# Side-chain swaps in a minibinder against a DUF3368 domain-containing protein

A methionine sat in a loop near the middle of the surface examined here, flanked by helices bearing charged and nonpolar side chains. The target was a DUF3368 domain-containing protein from unclassified Betaproteobacteria, possibly represented by a single domain. All structures and binding outcomes were predictions from modelled interfaces, and none was measured.

Target sequence: MAREVVLADASPLIALARVGGLPWLRKLYKSISITEEVRGEATRARELPGAAAIAAAIKQGWIRVLRQEWSEPPLPLLDTGEASSLRAAIALGPGTLVLLDDLQARREAQRLGIAMTGTAGIIVEARRAGLIPAAGPVFARLAEEGFHLGDDLLQAILAELGEK

Starting binder, 70 residues: MTIDSGDKRISILKPSDDEFLLMVSDERGFPNFYDIEISDQEDEALKNILRIAGLSDLFDEVKEKMKELR

The predicted pose of the binder on its target:
């Protein structure tokens, strides 16, 4: 079944923008949606790496900013961007995929039955789709940008992909 | 470990002594990642993950493969 909507939280959006990965999102999904809360966070400081690329993608129209707001359910353990993204996913229905990196947010999505992936999943999919020749160098670049995977998780992913 | 079911694929990884990671690819090949903490609640977590993925009928097979990885 095709995904009806792909939503992104700010963290994976920023991480991908910093490693030049926004074109991978466009190729994989054609368009993605973000809440106004996520837009504010991801573009807050234009001089920061990645924020200009996200703003440009919004202007081009392939990152769409949702105009609707949802206040339910209460999600007191999550920040505003994460909570808004999960509320939107519930309202938009079971075909929705959410890009999330934060462990607590991922646990809430799992509890709520919401399909999710994250920065690591996008890199794996980009590698499998032939958009990048290897995932290892991209994960190394992310670590330089301050986005670290745990070493055991990274090695498990690379082994699954047949790298190193 | 990998299990194929039609056009869906489940890869089972064990990144630490305390957890499994399931990488579930849907019919377009998009991976979804799910963590299963090893605990007395792991069966319920697995059932929930497989229900989300539309793969509830694979519960016993996935559980057996997880045993092999312990």
């Amino acid at each position: 079944m095709a995904r009806e909507v792909v939503l992104a939280d700010a963290s994976p959006l920023i991480a991908l923008a910093r490693v030049g990965g926004l074109p991978w999102l466009r190729k994989l999904y054609k368009s993605i949606s973000i809440t106004e809360e996520v837009r504010g966070e991801a573009t807050r400081a234009r001089e920061l790496p990645g924020a200009a690329a996200i703003a440009a993608a919004i202007k081009q129209g392939w990152i769409r900013v949702l105009r609707q707001e949802w206040s339910e359910p209460p999600l007191p353990l999550l920040d505003t961007g994460e909570a808004s993204s999960l509320r939107a996913a519930i309202a938009l229905g079971p075909g929705t995929l959410v890009l999330l990196d934060d462990l607590q947010a991922r646990r809430e999505a799992q509890r709520l039955g919401i399909a999710m992936t994250g920065t690591a999943g996008i890199i794996v999919e980009a590698r499998r789709a032939g958009l990048i020749p290897a995932a290892g160098p991209v994960f190394a670049r992310l670590a330089e940008e301050g986005f670290h995977l745990g070493d055991d998780l990274l090695q498990a992913i690379l082994a699954e992909l047949g790298e190193k | 470990m990998t299990i194929d079911s039609g056009d869906k694929r489940i890869s089972i990884l064990k990144p630490s002594d305390d957890e499994f990671l399931l990488m579930v690819s849907d019919e377009r090949g998009f991976p979804n990642f799910y963590d299963i903490e090893i605990s007395d609640q792991e069966d319920e977590a697995l059932k929930n993950i497989l229900r989300i993925a539309g793969l509830s009928d694979l519960f016993d097979e996935v559980k057996e493969k997880m045993k092999e990885l312990r």

A script chose the swaps, and each mutant was built on and compared with the parent, the best design up to that point. Swapped positions belong to the binder, and the residues they touched belong to the target.

## Phenylalanine 33 to glutamate

Phe33 lay on the binder's fourth strand and had no assignable contacts, because the starting design could not be placed reliably. With the swap applied, predicted binding was enhanced, and the mutant became the parent.

Glu33 formed a salt bridge with Arg106, hydrogen-bonded to Thr117, packed against Met116 and Thr117, and paired backbone to backbone with Met116. A flexible side chain may have let the strand settle against this loop more readily than a rigid ring did.

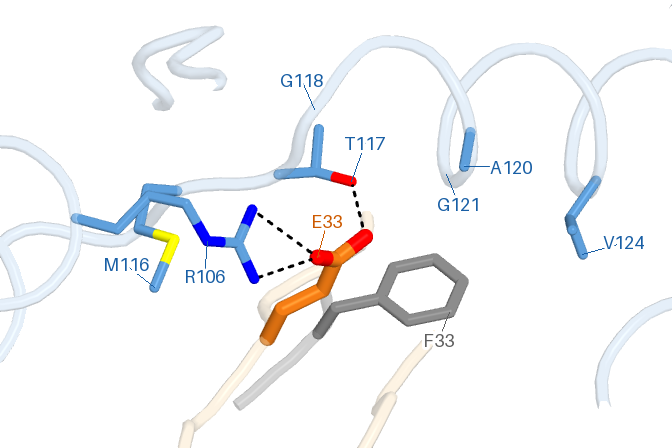
Phenylalanine 33 to glutamate near Arg106, Met116 and Thr117, with the old side chain gray, the new one orange and target residues blue. The close-ups each come from a single predicted structure, whose polar contacts are dashed; the description keeps to bonds found in a majority of the models.

## Serine 25 to glycine, phenylalanine 30 to methionine, proline 31 to glutamate and aspartate 35 to lysine

Ser25 grazed Glu125 and Arg128. Phe30 packed against Val6, Tyr29 and Leu97, and Pro31 against Leu97, Thr117 and Glu125. Asp35 made a salt bridge with Arg106 and a backbone hydrogen bond to Gln110. The set was predicted to be strongly affinity-reducing and was discarded.

No reliable pose remained. Placing lysine near Arg106 and glutamate near Glu125 could have caused repulsion, although no swap was isolated.

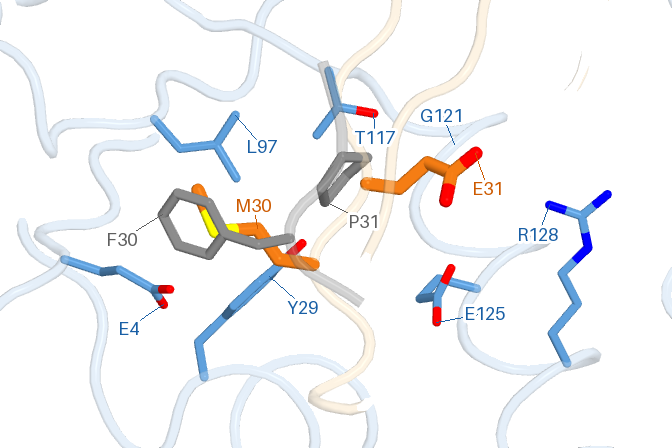
Proline 31 to glutamate and phenylalanine 30 to methionine, with Tyr29, Leu97 and Glu125.

## Leucine 21 to methionine

Leu21, on the third strand, only brushed Arg106 and Leu153. Relative to the parent, the swap was likely neutral for binding, and it was not kept.

Met21 packed against Leu153, and binder Met23 gained contact with Val124, but these additions apparently counted for little.

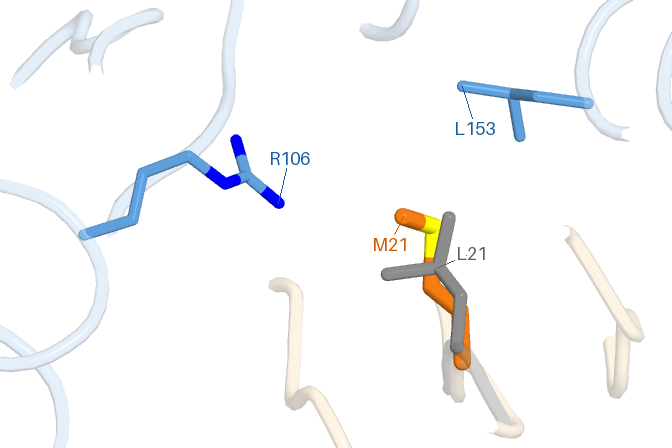
Leucine 21 to methionine, with Arg106 and Leu153.

## Tyrosine 34 to asparagine

Tyr34, on the fourth strand, rested against Gln110. The mutant came out as a probably looser binder than the parent and was dropped.

It could no longer be placed with confidence. The large aromatic ring may have supplied packing, or support for the strand, that a small polar side chain could not.

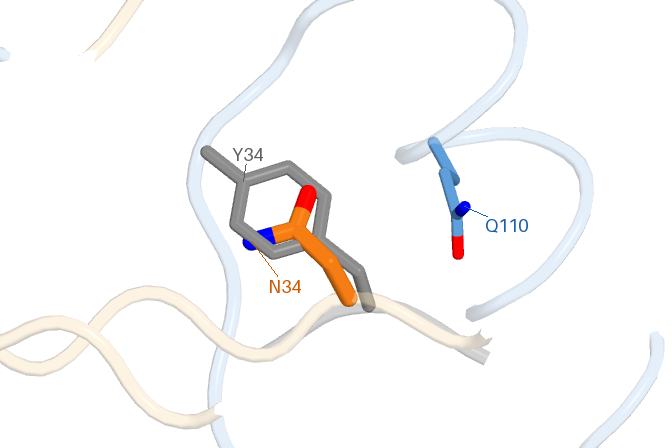
Tyrosine 34 to asparagine, with Gln110.

## Asparagine 32 to methionine

Asn32 packed against Ala115 and hydrogen-bonded to the backbone of Met116. With methionine present, the binder's grip was expected to hold steady, and the parent stayed.

Met32 kept the packing but lost the hydrogen bond. New contacts elsewhere, including a bond from binder Glu33 to the Gly118 backbone, may have compensated.

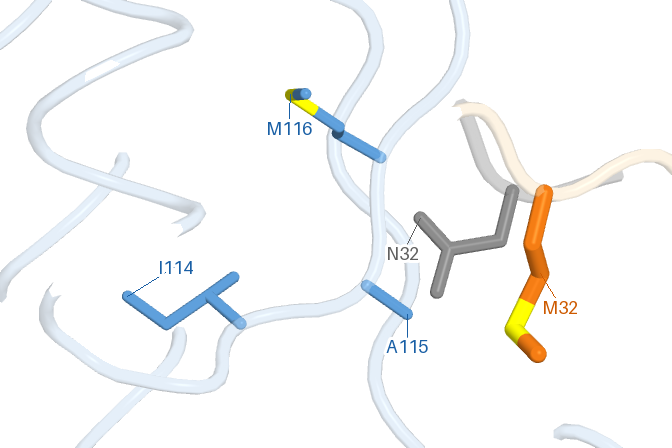
Asparagine 32 to methionine, with Ala115 and Met116.

## Proline 31 to isoleucine

Pro31 lay against Leu97, Thr117 and Glu125. With this swap applied, modelled binding was enhanced, and isoleucine was carried forward.

Ile31 packed against Val124 and Glu125 and made a backbone hydrogen bond to Thr117. Binder Glu33 gained bonds to the backbones of Gly118 and Gly121, while binder Asn32 lost its contacts. Unlike proline, isoleucine has a free backbone amide and favors strands, and its nonpolar branch probably suited Val124.

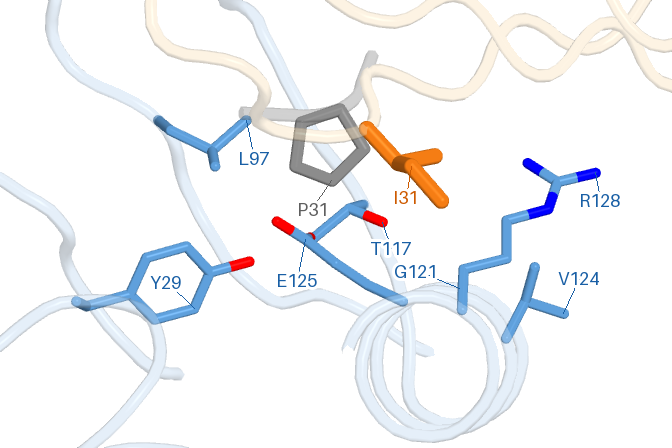
Proline 31 to isoleucine, with Thr117, Val124 and Glu125.

## Phenylalanine 30 to histidine

In the new parent, Phe30 packed only against Tyr29. The swap was predicted to be affinity-enhancing and was retained.

His30 still lay against Tyr29, and also packed against and hydrogen-bonded to Glu125. A ring able to donate a hydrogen bond plausibly fitted this site, between an aromatic and an acidic residue.

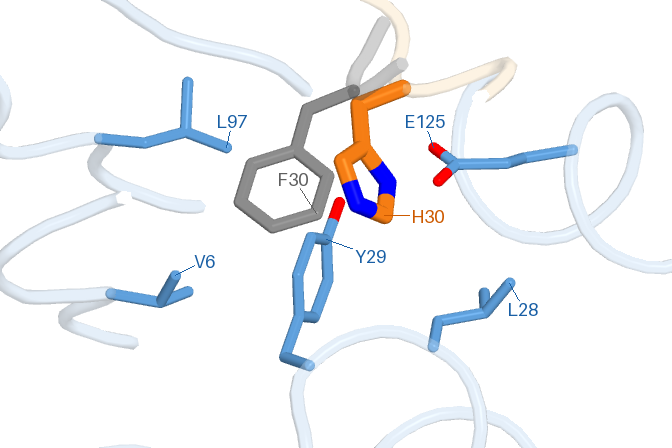
Phenylalanine 30 to histidine, with Tyr29 and Glu125.

## Isoleucine 31 to threonine

Ile31 now made backbone hydrogen bonds to Thr117 and Glu125 and packed against Gly121, Val124 and Glu125. Relative to the parent, threonine was likely detrimental to binding, so isoleucine stayed.

Thr31 preserved the backbone bonds but lost the packing. Both residues branch at the beta carbon, so the comparison suggested that nonpolar bulk mattered here in addition to backbone bonding.

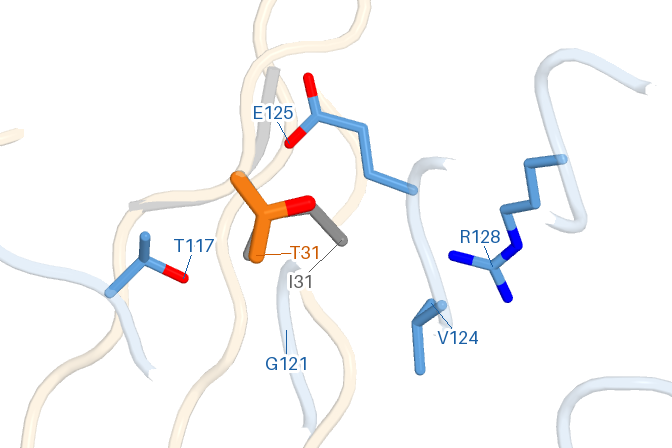
Isoleucine 31 to threonine, with Gly121, Val124 and Glu125.

## Serine 11 to glutamine, lysine 14 to alanine, tyrosine 34 to leucine and aspartate 35 to tyrosine

Ser11, on the second strand, hydrogen-bonded to Glu160. Lys14 grazed Asp152, and Tyr34 grazed Gln110 and Met116. Asp35 held its salt bridge with Arg106 and its backbone bond to Gln110. This mutant emerged as a probably far looser binder and was rejected.

The model gave no dependable pose. Removing the Tyr34 ring or the Asp35 charge could have contributed, but the effects were inseparable.

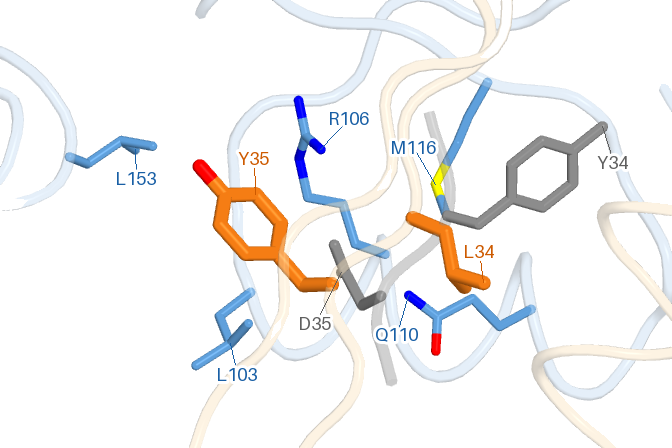
Aspartate 35 to tyrosine and tyrosine 34 to leucine, with Arg106, Gln110 and Met116.

## Serine 11 to aspartate, lysine 14 to glutamate, arginine 28 to methionine and glutamate 33 to aspartate

Ser11 bonded to Glu160, while the loop residues Lys14 and Arg28 brushed Asp152 and Arg3, respectively. Glu33 engaged Arg106, Met116, Thr117 and the backbones of Gly118 and Gly121. With these swaps present, the binder's hold was expected to loosen greatly, and none was kept.

Asp11 gained a salt bridge with Arg128 but sat near the like-charged Glu160. Glu14 and Met28 had no stable partners. The shorter Asp33 retained Arg106, Met116 and Thr117 but missed the glycines, and binder Ile31 lost its bond to Thr117. Repulsion and reduced reach may both have contributed.

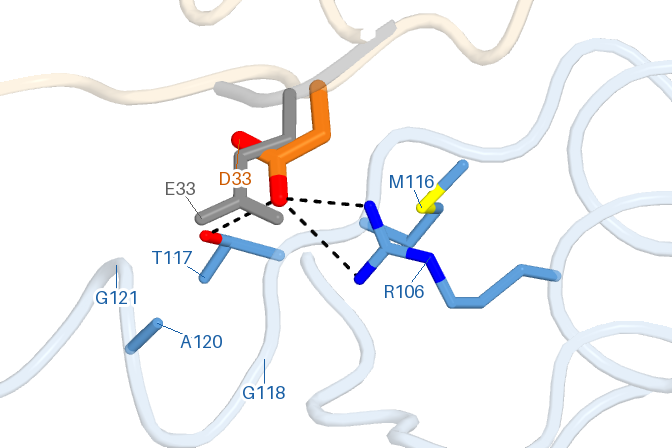
Glutamate 33 to aspartate, with Arg106, Gly118 and Gly121.

## Glutamate 19 to lysine

Glu19, on the third strand, formed a salt bridge with Arg107. With the charge reversed, predicted binding was maintained, and the parent was unchanged.

Lys19 merely skimmed Leu103, while binder Arg28 gained a salt bridge with Glu4. Either the original bridge was dispensable or the new one offset its loss.

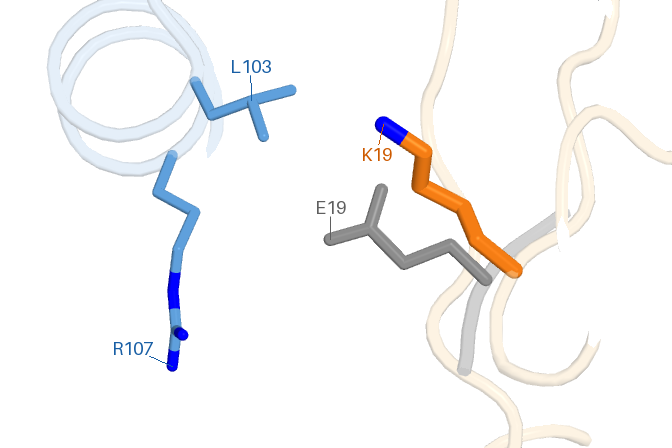
Glutamate 19 to lysine, with Leu103 and Arg107.

## Glutamate 33 to methionine

Glu33 bridged to Arg106, paired with the Met116 backbone, and hydrogen-bonded to Thr117, Gly118 and Gly121. The swap was predicted to be affinity-neutral and was not adopted.

Met33 kept the Met116 pairing, bonded to Arg106 through backbone, and packed against Ala120 and Gly121. Elsewhere, binder Leu13, Arg28 and Tyr34 gained contacts, and the binder's amino terminus released Glu160. Nonpolar packing apparently could replace the polar network, so a charge at position 33 seemed optional.

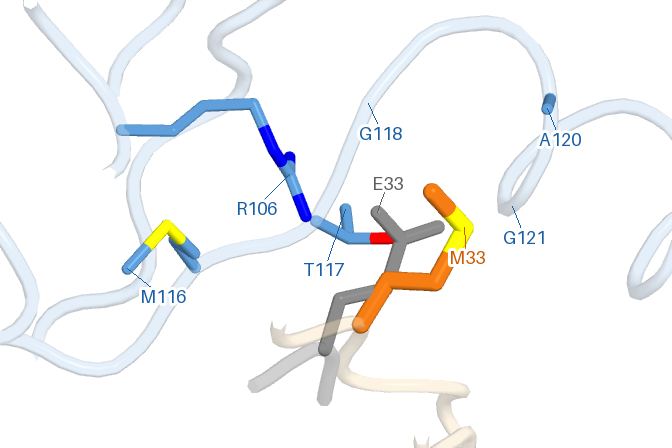
Glutamate 33 to methionine, with Met116, Ala120 and Gly121.

## Serine 11 to arginine, glutamate 19 to tyrosine, glutamate 33 to methionine and asparagine 48 to glutamine

Ser11 bonded to Glu160, Glu19 bridged to Arg107, and Glu33 held its network around Arg106 and Thr117. Asn48, on the first helix, had no lasting contact. Relative to the parent, the combination was likely beneficial for binding, and all four swaps were carried forward.

Arg11 formed a salt bridge with Glu160, despite lying near Arg128, and Tyr19 brushed Leu153. Met33 kept the Met116 pairing and packed against Thr117, Ala120 and Gly121. The longer Gln48 reached the backbones of Gln110 and Arg111. Binder Pro15 and Ser16 also settled against the helix carrying Asp152. A broader interface may have explained the gain, but no single swap could be credited.

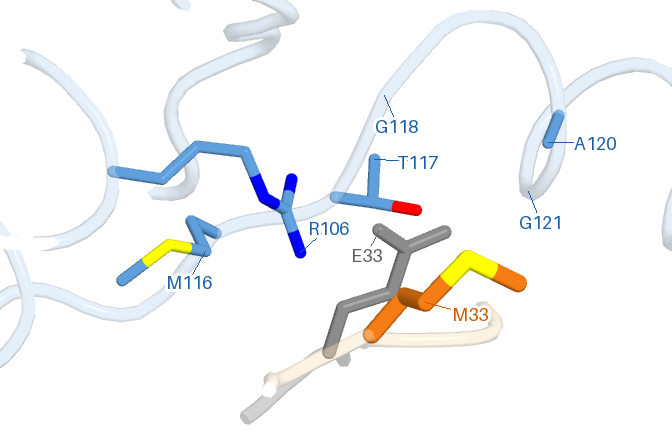
Glutamate 33 to methionine, with Thr117, Ala120 and Gly121.

## Threonine 2 to lysine, histidine 30 to valine, tyrosine 34 to threonine and isoleucine 52 to threonine

Thr2 had no steady partner, whereas His30 touched Tyr29 and bonded to Glu125. Tyr34 packed against Ala115 and Met116, and Ile52, on the first helix, against Gly113, Ile114 and Ala115. The mutant came out as a probably much looser binder and was set aside.

Lys2 found no partner, and Val30 kept only packing against Glu125. Thr34 exchanged its packing for a hydrogen bond to Gln110, and Thr52 lost Ile114. Binder Ile31 also lost its backbone bonds and its contact with Val124. Shrinking several interface side chains together probably unseated the fourth strand.

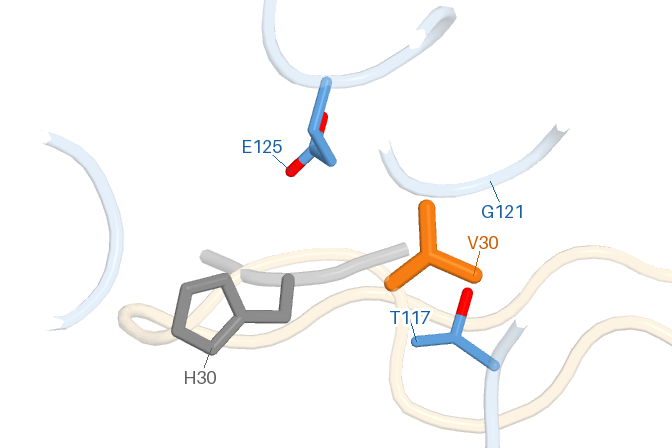
Histidine 30 to valine, with Thr117, Gly121 and Glu125, showing the old binder laid onto the new pose.

## Leucine 69 to methionine

Leu69, on the second helix, made no sustained contact with the target. With methionine present, the binder's grip was expected to stay about the same, and the swap was not kept.

Met69 likewise lacked a partner, consistent with a conservative change outside the interface.

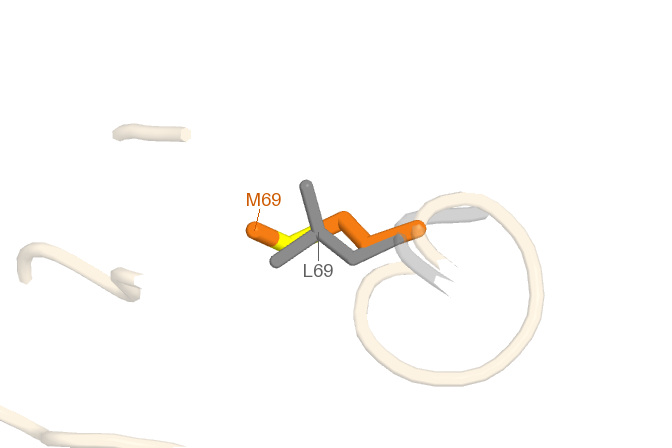
Leucine 69 to methionine, with no target residue close enough to draw.

## Serine 39 to asparagine

Ser39 occupied a loop and had no regular target partner. With the swap applied, modelled binding was maintained, and the parent stood.

Asn39 also stayed clear of the target. Binder His30 gained a hydrogen bond to the backbone of target Leu28, without evident benefit.

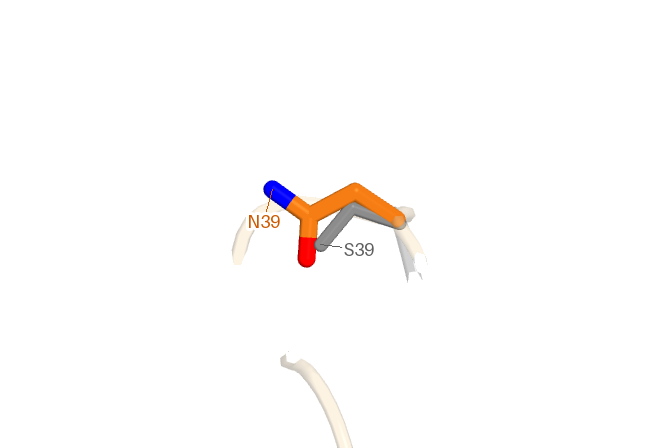
Serine 39 to asparagine, with no target residue near enough to show.

## Arginine 11 to serine

Arg11 bridged to Glu160 while lying near the like-charged Arg128. This reversion was predicted to be affinity-neutral, and arginine remained.

Ser11 hydrogen-bonded to Glu160, and binder His30 again reached the target Leu28 backbone. Losing the salt bridge may have been balanced by relief of repulsion. Arg11 therefore seemed unnecessary for the earlier combined gain.

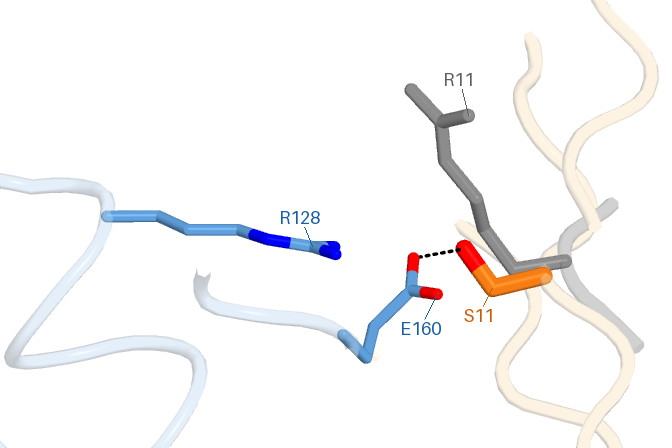
Arginine 11 to serine, with Arg128 and Glu160.

## Methionine 33 to leucine

Met33 made backbone-mediated bonds with Arg106 and Met116 and packed against Thr117, Ala120 and Gly121. Relative to the parent, leucine was likely neutral for binding, and methionine was retained.

Leu33 kept those bonds and the Thr117 packing but no longer reached Ala120 or Gly121. Binder Gln48 traded its bonds to the target backbone for another to Gln110, and binder Tyr34 lost Ala115. The preserved backbone bonding probably mattered more than the extra reach.

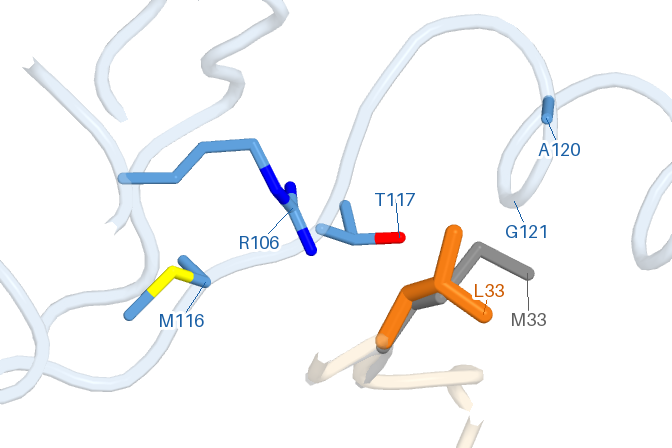
Methionine 33 to leucine, with Met116, Thr117 and Ala120.

## The best design and the target's preferences

The best design carried Arg11, Tyr19, His30, Ile31, Met33 and Gln48. It had a confidently modelled interface and was predicted to bind far better than the starting design.

Final binder: MTIDSGDKRIRILKPSDDYFLLMVSDERGHINMYDIEISDQEDEALKQILRIAGLSDLFDEVKEKMKELR

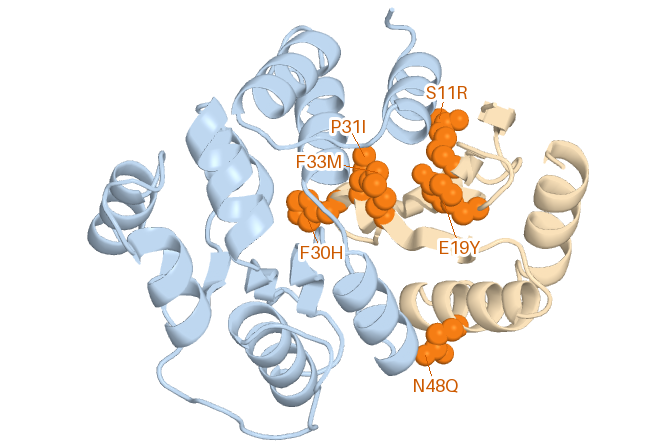
The whole final complex, with the target pale blue, the binder pale orange and side chains that differ from the start as orange spheres.

The predictions favored an interface carried by the binder's fourth strand, bonded through its backbone to target Met116 and Thr117. Position 30 did best with a hydrogen-bonding ring between Tyr29 and Glu125, and position 31 with a nonpolar branched side chain against Val124. Position 33 accepted glutamate, methionine or leucine. Tyr34 appeared worth keeping, as did Asp35 opposite Arg106, although the aspartate was only changed alongside other residues.

Around this core, the model placed binder Gln48, Ile49 and Ile52 against the target stretch from Gln110 to Ala115, and binder Leu13 and Pro15 against Ala156. Binder Glu37 paired with Arg107, and binder Arg28 with Glu4. Position 11 could meet Glu160 with either serine or arginine.

The predictions disfavored phenylalanine at 33, proline or threonine at 31, and asparagine at 34. On weaker evidence from combined swaps, they also argued against shrinking several packing side chains at once, removing the acid at 35, or placing acids beside target Glu125 and Glu160.